User: The target is a thiaminase-2/PQQC domain-containing protein from Mamiellales, possibly just one domain of it, and the binder is a nanobody.

Target: MTASGSFVHQMATGELPREKYLRYLSQDAYFLFHFNRAYAQALRLAADVDEQRVFHELIGGVLDELKLHSAACEKWGVDVDAVEVHAASRAYVEFLESLHGKSSLELVAGMIPCMRLYAYVGRYFLTRADAGVDGIPDPRTSPYAEWFEAYGGDEMESLACRLESLLPEEIEDERAVDNYVEAIRLERDFFAAHA

Starting nanobody: QVQLVESGGGLVQAEGSLRLSCLVSGDSLEFYILGWYRQAPGKQREFVARILGERFTKYADSVRGRFTISKDNSKKTLYLQMGSLQPEDTAVYYCRLESPSDYWGQGTQVTVSS

The two are predicted to dock like this:
């Protein structure tokens, strides 16, 4: 995910062509709409007010992401509603739609990989740039800096930790494990499609 | 391509301990789904343990409490710490990358004597 030549590495260096970034943003906006619907289902299934508050905050985070994506697309003249949905995005959305009607455990397990991956990637480049690690680009100098600042910040890390805390460290439910496994594959396919 | 190379197998007495290692060549291990499987003579390959990304694990019921899966991203190595070993744990143990792609190691023999 972070290796030289990868989608996110090209974003960090600024080498990623703007057309590819905008295509990614439009696909991500389409995805995030459905991701938020999955969080809304998780909110409906919440066992108590504390869990409701967690999903409320997570939904808010997605809405903030959508606002950033909309602003970026508007700035560069891209209509997210007119974009052709890529097969990788469709596969991921179909996975998210499949989570409706499943248990809270299955739902959360299927959603964690997205949150954790974005938080990890954002922090990976920001922290190594702060430490002065040779050969690691400083994403703050990239035209895509706000992407890294949004995902690599303490707020995103906090939200990822909050979501992860809803599952025990040992996951006994095989269906929840299967959802986690599938989501990891879908994340890799999603980013690979735009590299 | 990803290649998986197991090591650390051998002969151990019942109630003993053994630590298996699996060196993963290729990209970094972050967010990989990695696991251990085993195959006793004349039996089907069966699941032992899985680590999901950075935080989550799953164990087969037969090994829960006795085995611990872990990894070291800097050394690109997956581990299986096996304790309280019994003759029934005798098998060839395989390392597996399960997601995002599916790769298997060559296996390492563990033999537990009574």
């Amino acid at each position: 995910m972070t290796a030289s030549g990868s989608f996110v590495h090209q974003m960090a260096t600024g080498e990623l062509p703007r057309e590819k970034y905008l295509r990614y943003l439009s696909q991500d906006a389409y995805f995030l709409f459905h991701f938020n619907r999955a969080y809304a289902q998780a909110l409906r299934l919440a066992a108590d007010v504390d869990e409701q508050r967690v999903f409320h905050e997570l939904i808010g985070g997605v809405l903030d992401e959508l606002k950033l994506h909309s602003a970026a697309c508007e700035k560069w003249g891209v209509d997210v509603d007119a974009v052709e949905v890529h097969a990788a995005s469709r596969a991921y959305v179909e996975f998210l739609e499949s989570l409706h009607g499943k248990s809270s455990l299955e739902l959360v397990a299927g959603m964690i990989p997205c949150m954790r991956l974005y938080a990890y990637v954002g922090r990976y480049f920001l922290t190594r740039a702060d430490a002065g690690v040779d050969g690691i680009p400083d994403p703050r100098t990239s035209p895509y800096a706000e992407w890294f600042e949004a995902y690599g910040g303490d707020e995103m890390e906090s939200l990822a930790c909050r979501l992860e805390s809803l599952l025990p460290e040992e996951i006994e439910d095989e269906r929840a494990v299967d959802n986690y496994v599938e989501a990891i594959r879908l994340e890799r396919d999603f980013f690979a499609a735009h590299a | 391509q990803v290649q998986l190379v197991e090591s650390g197998g051998g002969l151990v007495q019942a109630e003993g301990s053994l630590r298996l290692s699996c060196l993963v060549s290729g990209d970094s291990l972050e967010f990989y789904i990695l696991g251990w499987y085993r195959q006793a003579p004349g039996k089907q390959r069966e699941f032992v343990a899985r680590i999901l990304g950075e935080r989550f694990t799953k164990y087969a019921d037969s090994v829960r409490g006795r085995f611990t899966i872990s990894k070291d991203n800097s050394k690109k190595t997956l581990y299986l710490q096996m304790g309280s070993l019994q003759p029934e744990d005798t098998a060839v143990y395989y390392c597996r990358l399960e997601s995002p792609s599916d790769y298997w190691g060559q296996g390492t023999q563990v033999t537990v004597s009574s």

How does this design sit?

Advisor: Every structure and binding effect here is a computer prediction, not a measurement. Numbering is sequential along each chain, with no antibody scheme. The nanobody's CDR1 lies against the target helix around Leu117 and Tyr120. CDR2 runs along the target loop from Leu167 to Glu172 and reaches the helix carrying Val177 and Tyr180. CDR3 meets that helix farther along, from Val181 to Arg188.

User: The first trial is L52R, in CDR2, where leucine packs against the target's Val177 and Tyr180. Does it strengthen the binder's hold?

Advisor: No, predicted binding gets much weaker, and the variant has no reliable docked position. A long, charged arginine probably suits this hydrophobic patch poorly.

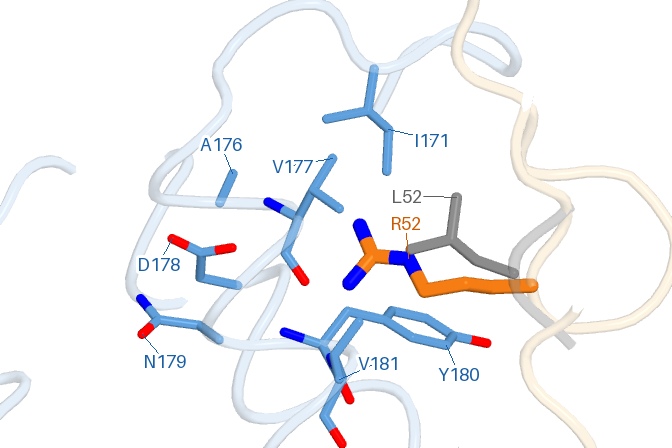
L52R, overlaid on the earlier pose near the target's Val177, Tyr180 and Val181, with the old side chain gray, the new one orange and target residues blue. Only one of the repeated predictions is pictured each time, with dashes for its possible hydrogen bonds; the text counts only contacts that most of the models share.

User: In CDR3, Ser99 hydrogen-bonds to the backbone of the target's Val181 and rests against Val181 and Ile184. Is S99T harmful or helpful?

Advisor: Harmful, the predictions suggest. Thr99 keeps no consistent contact, and the binder's Ile33 and Pro100 also leave the target's Ile184. The added methyl may stop the hydroxyl from settling against the helix.

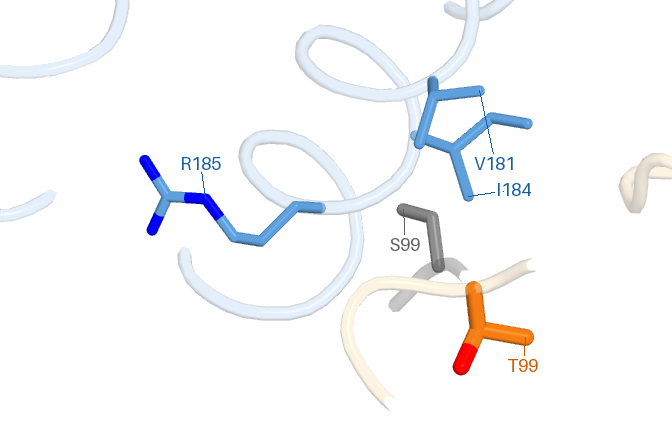
S99T beside the target's Val181, Ile184 and Arg185.

User: The next trial combines E30W, F31Y and P100S. In CDR1, Glu30 touches the target's Tyr120, and Phe31 its Arg116, Leu117 and Tyr120. In CDR3, Pro100 meets its Ile184 and Arg188. Does the variant gain or lose affinity against the incumbent, the best design so far?

Advisor: It loses predicted affinity. Trp30 covers the target's Arg116 and Tyr120, Tyr31 lies against Met1, Leu117 and Ile184, and Ser100 trades packing for a hydrogen bond to Arg188. The binder's Ile33 and Lys58 lose contacts too. No single mutation can be blamed.

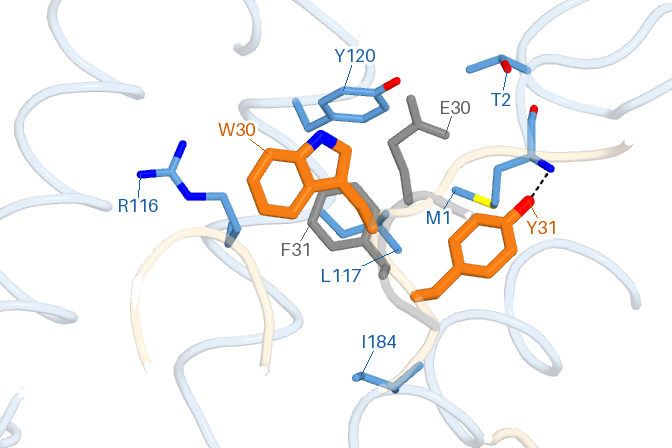
F31Y and E30W near the target's Met1, Arg116, Leu117, Tyr120 and Ile184.

User: S99G removes the serine side chain that sits against the target's Val181 and Ile184. Does it improve recognition?

Advisor: No, modelled recognition worsens. Gly99 has no lasting contact, and the binder's Tyr32 replaces Ile33 on the target's Ile184. Serine plausibly offers both a hydroxyl and the right size for this spot.

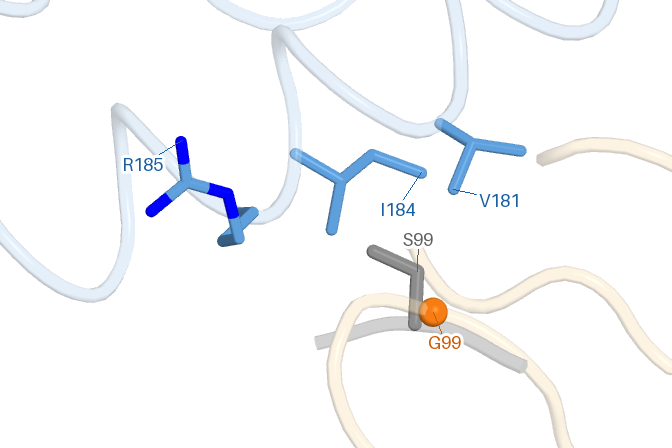
S99G beside the target's Val181, Ile184 and Arg185.

User: L52E puts an acid where leucine meets the target's Val177 and Tyr180. Does that tighten binding?

Advisor: No, binding is predicted to be far weaker, with no dependable pose. Both charges fare badly here, which suggests a cost for burying either against nonpolar surface.

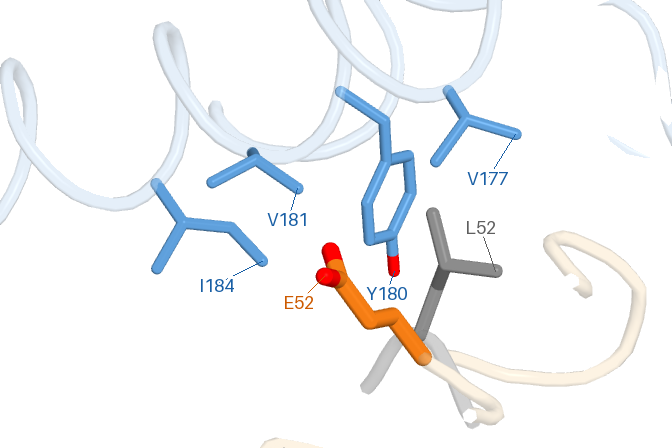
L52E near the target's Val177, Tyr180, Val181 and Ile184.

User: Now Y59H, S99E and P100N together. Tyr59, in CDR2, leans on the target's Glu170, while Ser99 and Pro100 line its helix from Val181 to Arg188. Harmful or helpful?

Advisor: Neither, by prediction, so the incumbent stays. His59 hydrogen-bonds to the target's Glu170, Glu99 forms a salt bridge with its Arg188, and Asn100 only grazes its Arg185. The framework's Arg64 loses its salt bridge to Glu170. New polar contacts may offset the losses, so Ser99 is replaceable in this combination.

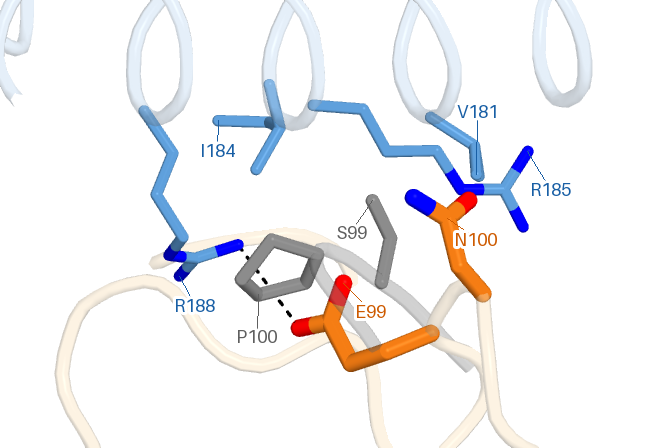
S99E and P100N along the target's Val181, Ile184, Arg185 and Arg188.

User: L52S places a small polar residue where leucine covers the target's Val177 and Tyr180. Is affinity gained or lost?

Advisor: Computed affinity falls, though less than with either charge. Of those two target residues, Ser52 reaches only Tyr180. The nanobody shifts, and its Arg50 leaves the target's Glu174 and ends up near the like-charged Arg185. Serine is probably too small to fill leucine's space.

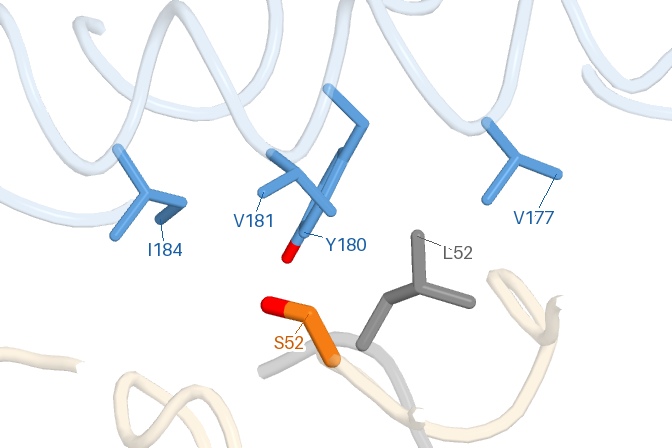
L52S near the target's Val177, Tyr180, Val181 and Ile184.

User: Phe56, in CDR2, nestles among the target's Ile112, Glu164, Leu167, Pro168, Glu169, Ile171 and Tyr180. Does F56L improve recognition?

Advisor: No, predicted recognition worsens greatly. Leu56 reaches only the target's Leu167 and Ile171, and new hydrogen bonds elsewhere do not compensate. Hydrophobicity alone seems insufficient in a pocket that a broad, flat ring fills.

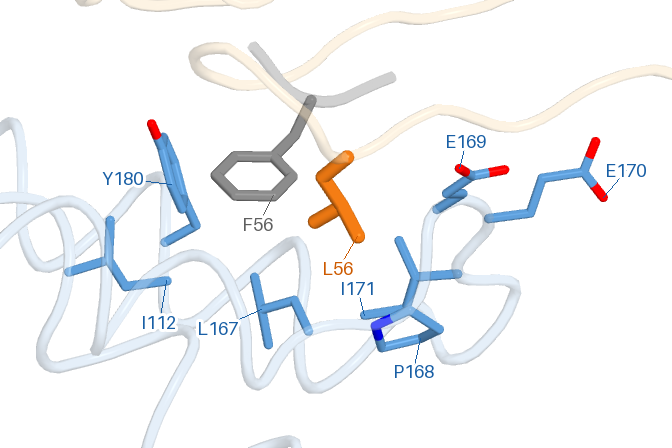
F56L among the target's Ile112, Leu167, Pro168, Ile171 and Tyr180.

User: This trial joins F31L, L52V and Y59F. On the target, Phe31 contacts Arg116, Leu117 and Tyr120, Leu52 contacts Val177 and Tyr180, and Tyr59 contacts Glu170. Is the hold stronger?

Advisor: No, it is predicted to be much weaker. Leu31 keeps only the target's Leu117, Val52 sits on Tyr180 and Val181, and Phe59 just brushes Glu170 and Glu172. The binder moves, and its Ile33 leaves the target's Tyr180 and Ile184. Conservative changes can apparently disturb the fit together, though their separate effects are unknown.

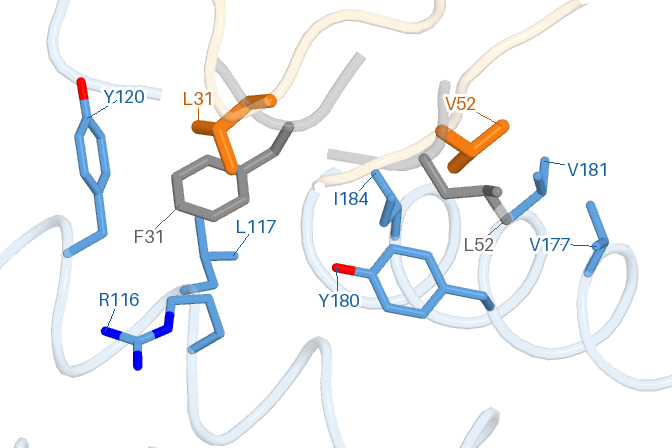
F31L and L52V near the target's Leu117, Tyr120, Val177, Tyr180 and Val181.

User: F31I alone replaces the ring lying on the target's Arg116, Leu117 and Tyr120. Is it harmful or helpful?

Advisor: Helpful, according to the predictions, and it becomes the incumbent. Ile31 keeps the target's Leu117 and Tyr120 but gives up Arg116. Its compact, branched shape may fit better, although the contacts alone do not explain the gain.

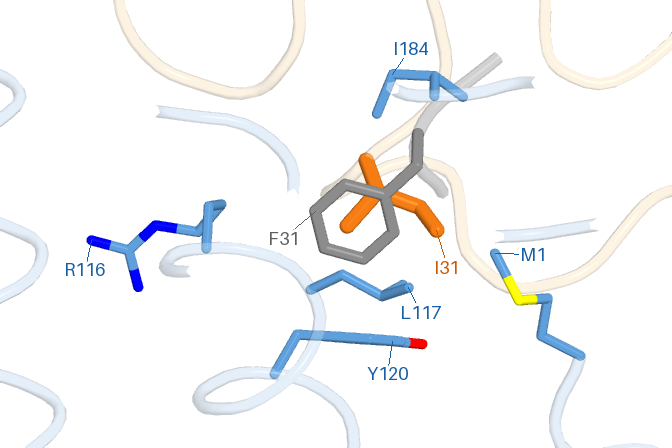
F31I near the target's Arg116, Leu117 and Tyr120.

User: On that background come L52H, K58Q and S99T. Leu52 touches the target's Tyr180, and Ser99 its Val181 and Ile184. Lys58, in CDR2, pairs with the target's Glu174, bonds to its Glu172 backbone and touches Val177. Does affinity rise or fall?

Advisor: Predicted affinity falls sharply, and no trustworthy pose emerges. S99T is already unfavorable alone, and histidine brings polarity to a site that seems to prefer leucine. The part K58Q plays cannot be separated.

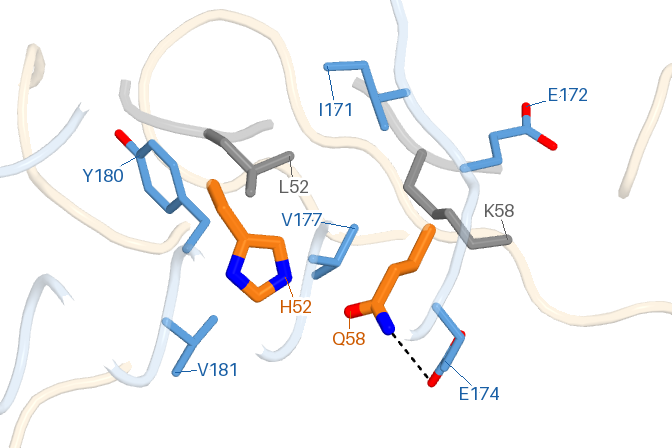
K58Q and L52H near the target's Glu172, Glu174, Val177 and Tyr180.

User: Y59L swaps the ring resting on the target's Glu170 for an aliphatic chain. Does recognition improve?

Advisor: No, modelled recognition is essentially unaffected, and the mutation is not kept. Leu59 still rests on the target's Glu170, while the binder's Lys58 loses its salt bridge to Glu174. The ring seems dispensable.

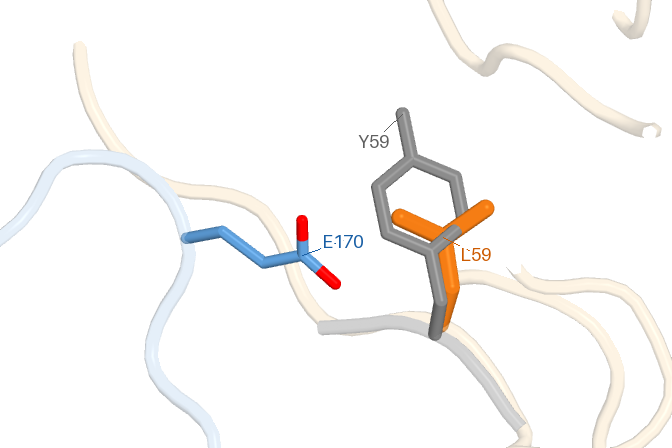
Y59L beside the target's Glu170.

User: Ser101, in CDR3, only skims the target's Arg188. Does S101W strengthen the binder's grip?

Advisor: Yes, it strengthens predicted binding and joins F31I in the incumbent. Trp101 packs against the target's Arg188. A large aromatic face suits arginine's flat, positive end, so a cation–π interaction is plausible.

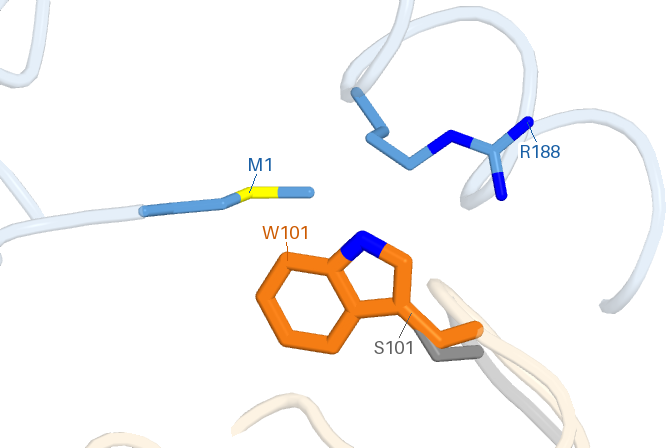
S101W near the target's Met1 and Arg188.

User: F56R puts arginine where phenylalanine contacts the target's Ile112, Glu164, Tyr180 and the loop around Leu167. Harmful or helpful?

Advisor: Very harmful, the predictions indicate. Arg56 hydrogen-bonds to the target backbone at Glu164 and Leu167 and still touches the loop, but it loses Ile112, Pro168 and Tyr180, as leucine does. Polar bonds apparently cannot replace the ring's packing.

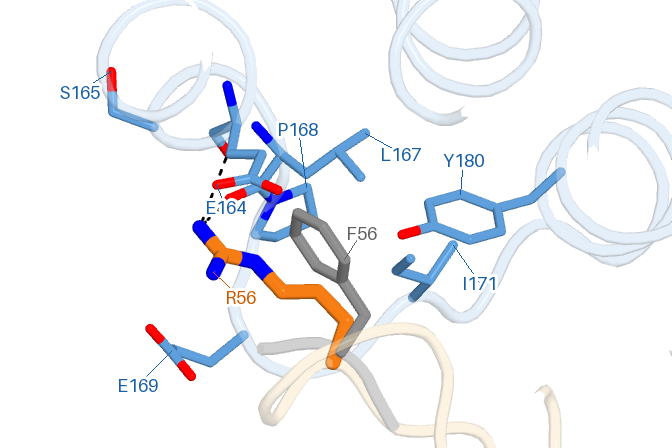
F56R among the target's Glu164, Leu167, Glu169, Ile171 and Tyr180.

User: Consider S28D, I33V and K58E together. In CDR1, Ser28 touches the target's Tyr120, and Ile33 its Tyr180 and Val181. Lys58 engages its Glu172, Glu174 and Val177. Does the variant gain or lose affinity against the incumbent?

Advisor: It gains predicted affinity, and all three mutations carry forward. Asp28 hydrogen-bonds to the target's Thr2, Tyr120 and Met1 backbone, and the binder's Glu30 gains a salt bridge with the target's Arg123. Val33 retains isoleucine's contacts. Glu58 keeps only Val177, and neither it nor the binder's Arg50 pairs with Glu174. The new CDR1 bonds may outweigh those losses, but no mutation can be credited alone.

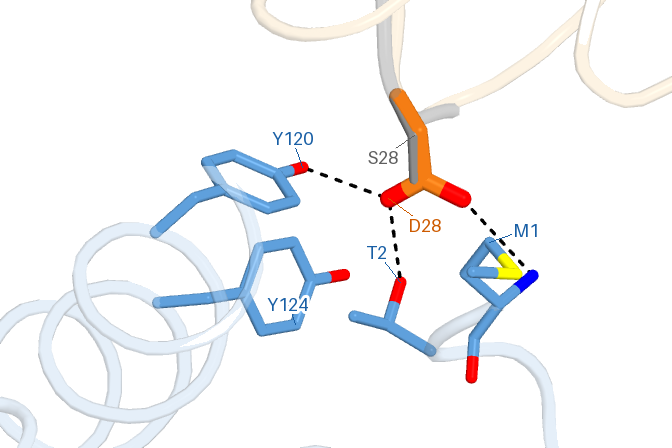
S28D near the target's Met1, Thr2, Tyr120 and Tyr124.

User: W101Y changes the aromatic residue lying on the target's Arg188. Does it improve recognition?

Advisor: No, predicted recognition stays about level, so tryptophan remains. Tyr101 also packs on the target's Arg188 and adds a hydrogen bond to its Met1 backbone. Either ring seems to serve.

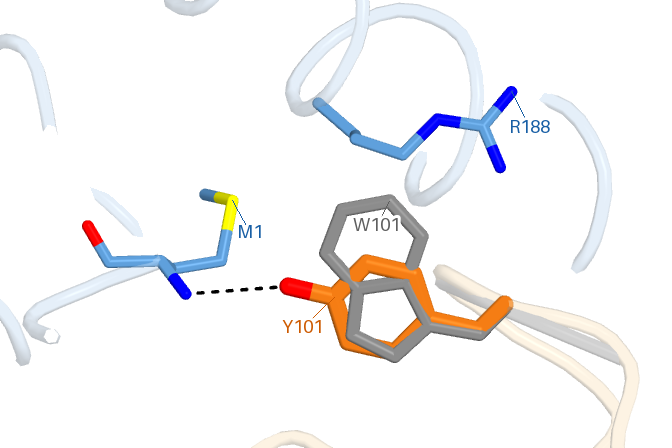
W101Y near the target's Met1 and Arg188.

User: Which design is best overall?

Advisor: The one carrying S28D, F31I, I33V, K58E and S101W. It is predicted to bind far better than the start, with a confidently modelled interface.

Final nanobody: QVQLVESGGGLVQAEGSLRLSCLVSGDDLEIYVLGWYRQAPGKQREFVARILGERFTEYADSVRGRFTISKDNSKKTLYLQMGSLQPEDTAVYYCRLESPWDYWGQGTQVTVSS

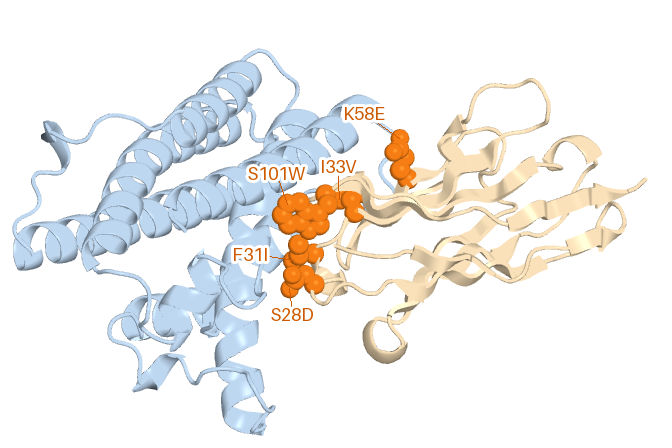
The whole final complex, with the target pale blue, the binder pale orange and side chains that differ from the start as orange spheres.

User: What does this target want from a binder?

Advisor: The predictions favor a hydrophobic center in CDR2: Phe56 in the pocket between the target's Ile112, Leu167, Ile171 and Tyr180, and Leu52 against Tyr180. They argue against charged or smaller side chains at either position.

In CDR3, they favor Ser99 over threonine or glycine beside the target's Val181, and an aromatic ring at binder position 101 against the target's Arg188.

In CDR1, they favor Ile31 on the target's Leu117 and Tyr120. Asp28, bonding to the target's N-terminus and Tyr120, is favored as part of a set with Val33 and Glu58. Binder position 59 appears tolerant, and salt bridges to the target's Glu174 appear expendable. Overall, the predictions favor adding contacts at the edges while avoiding changes that loosen the central packing.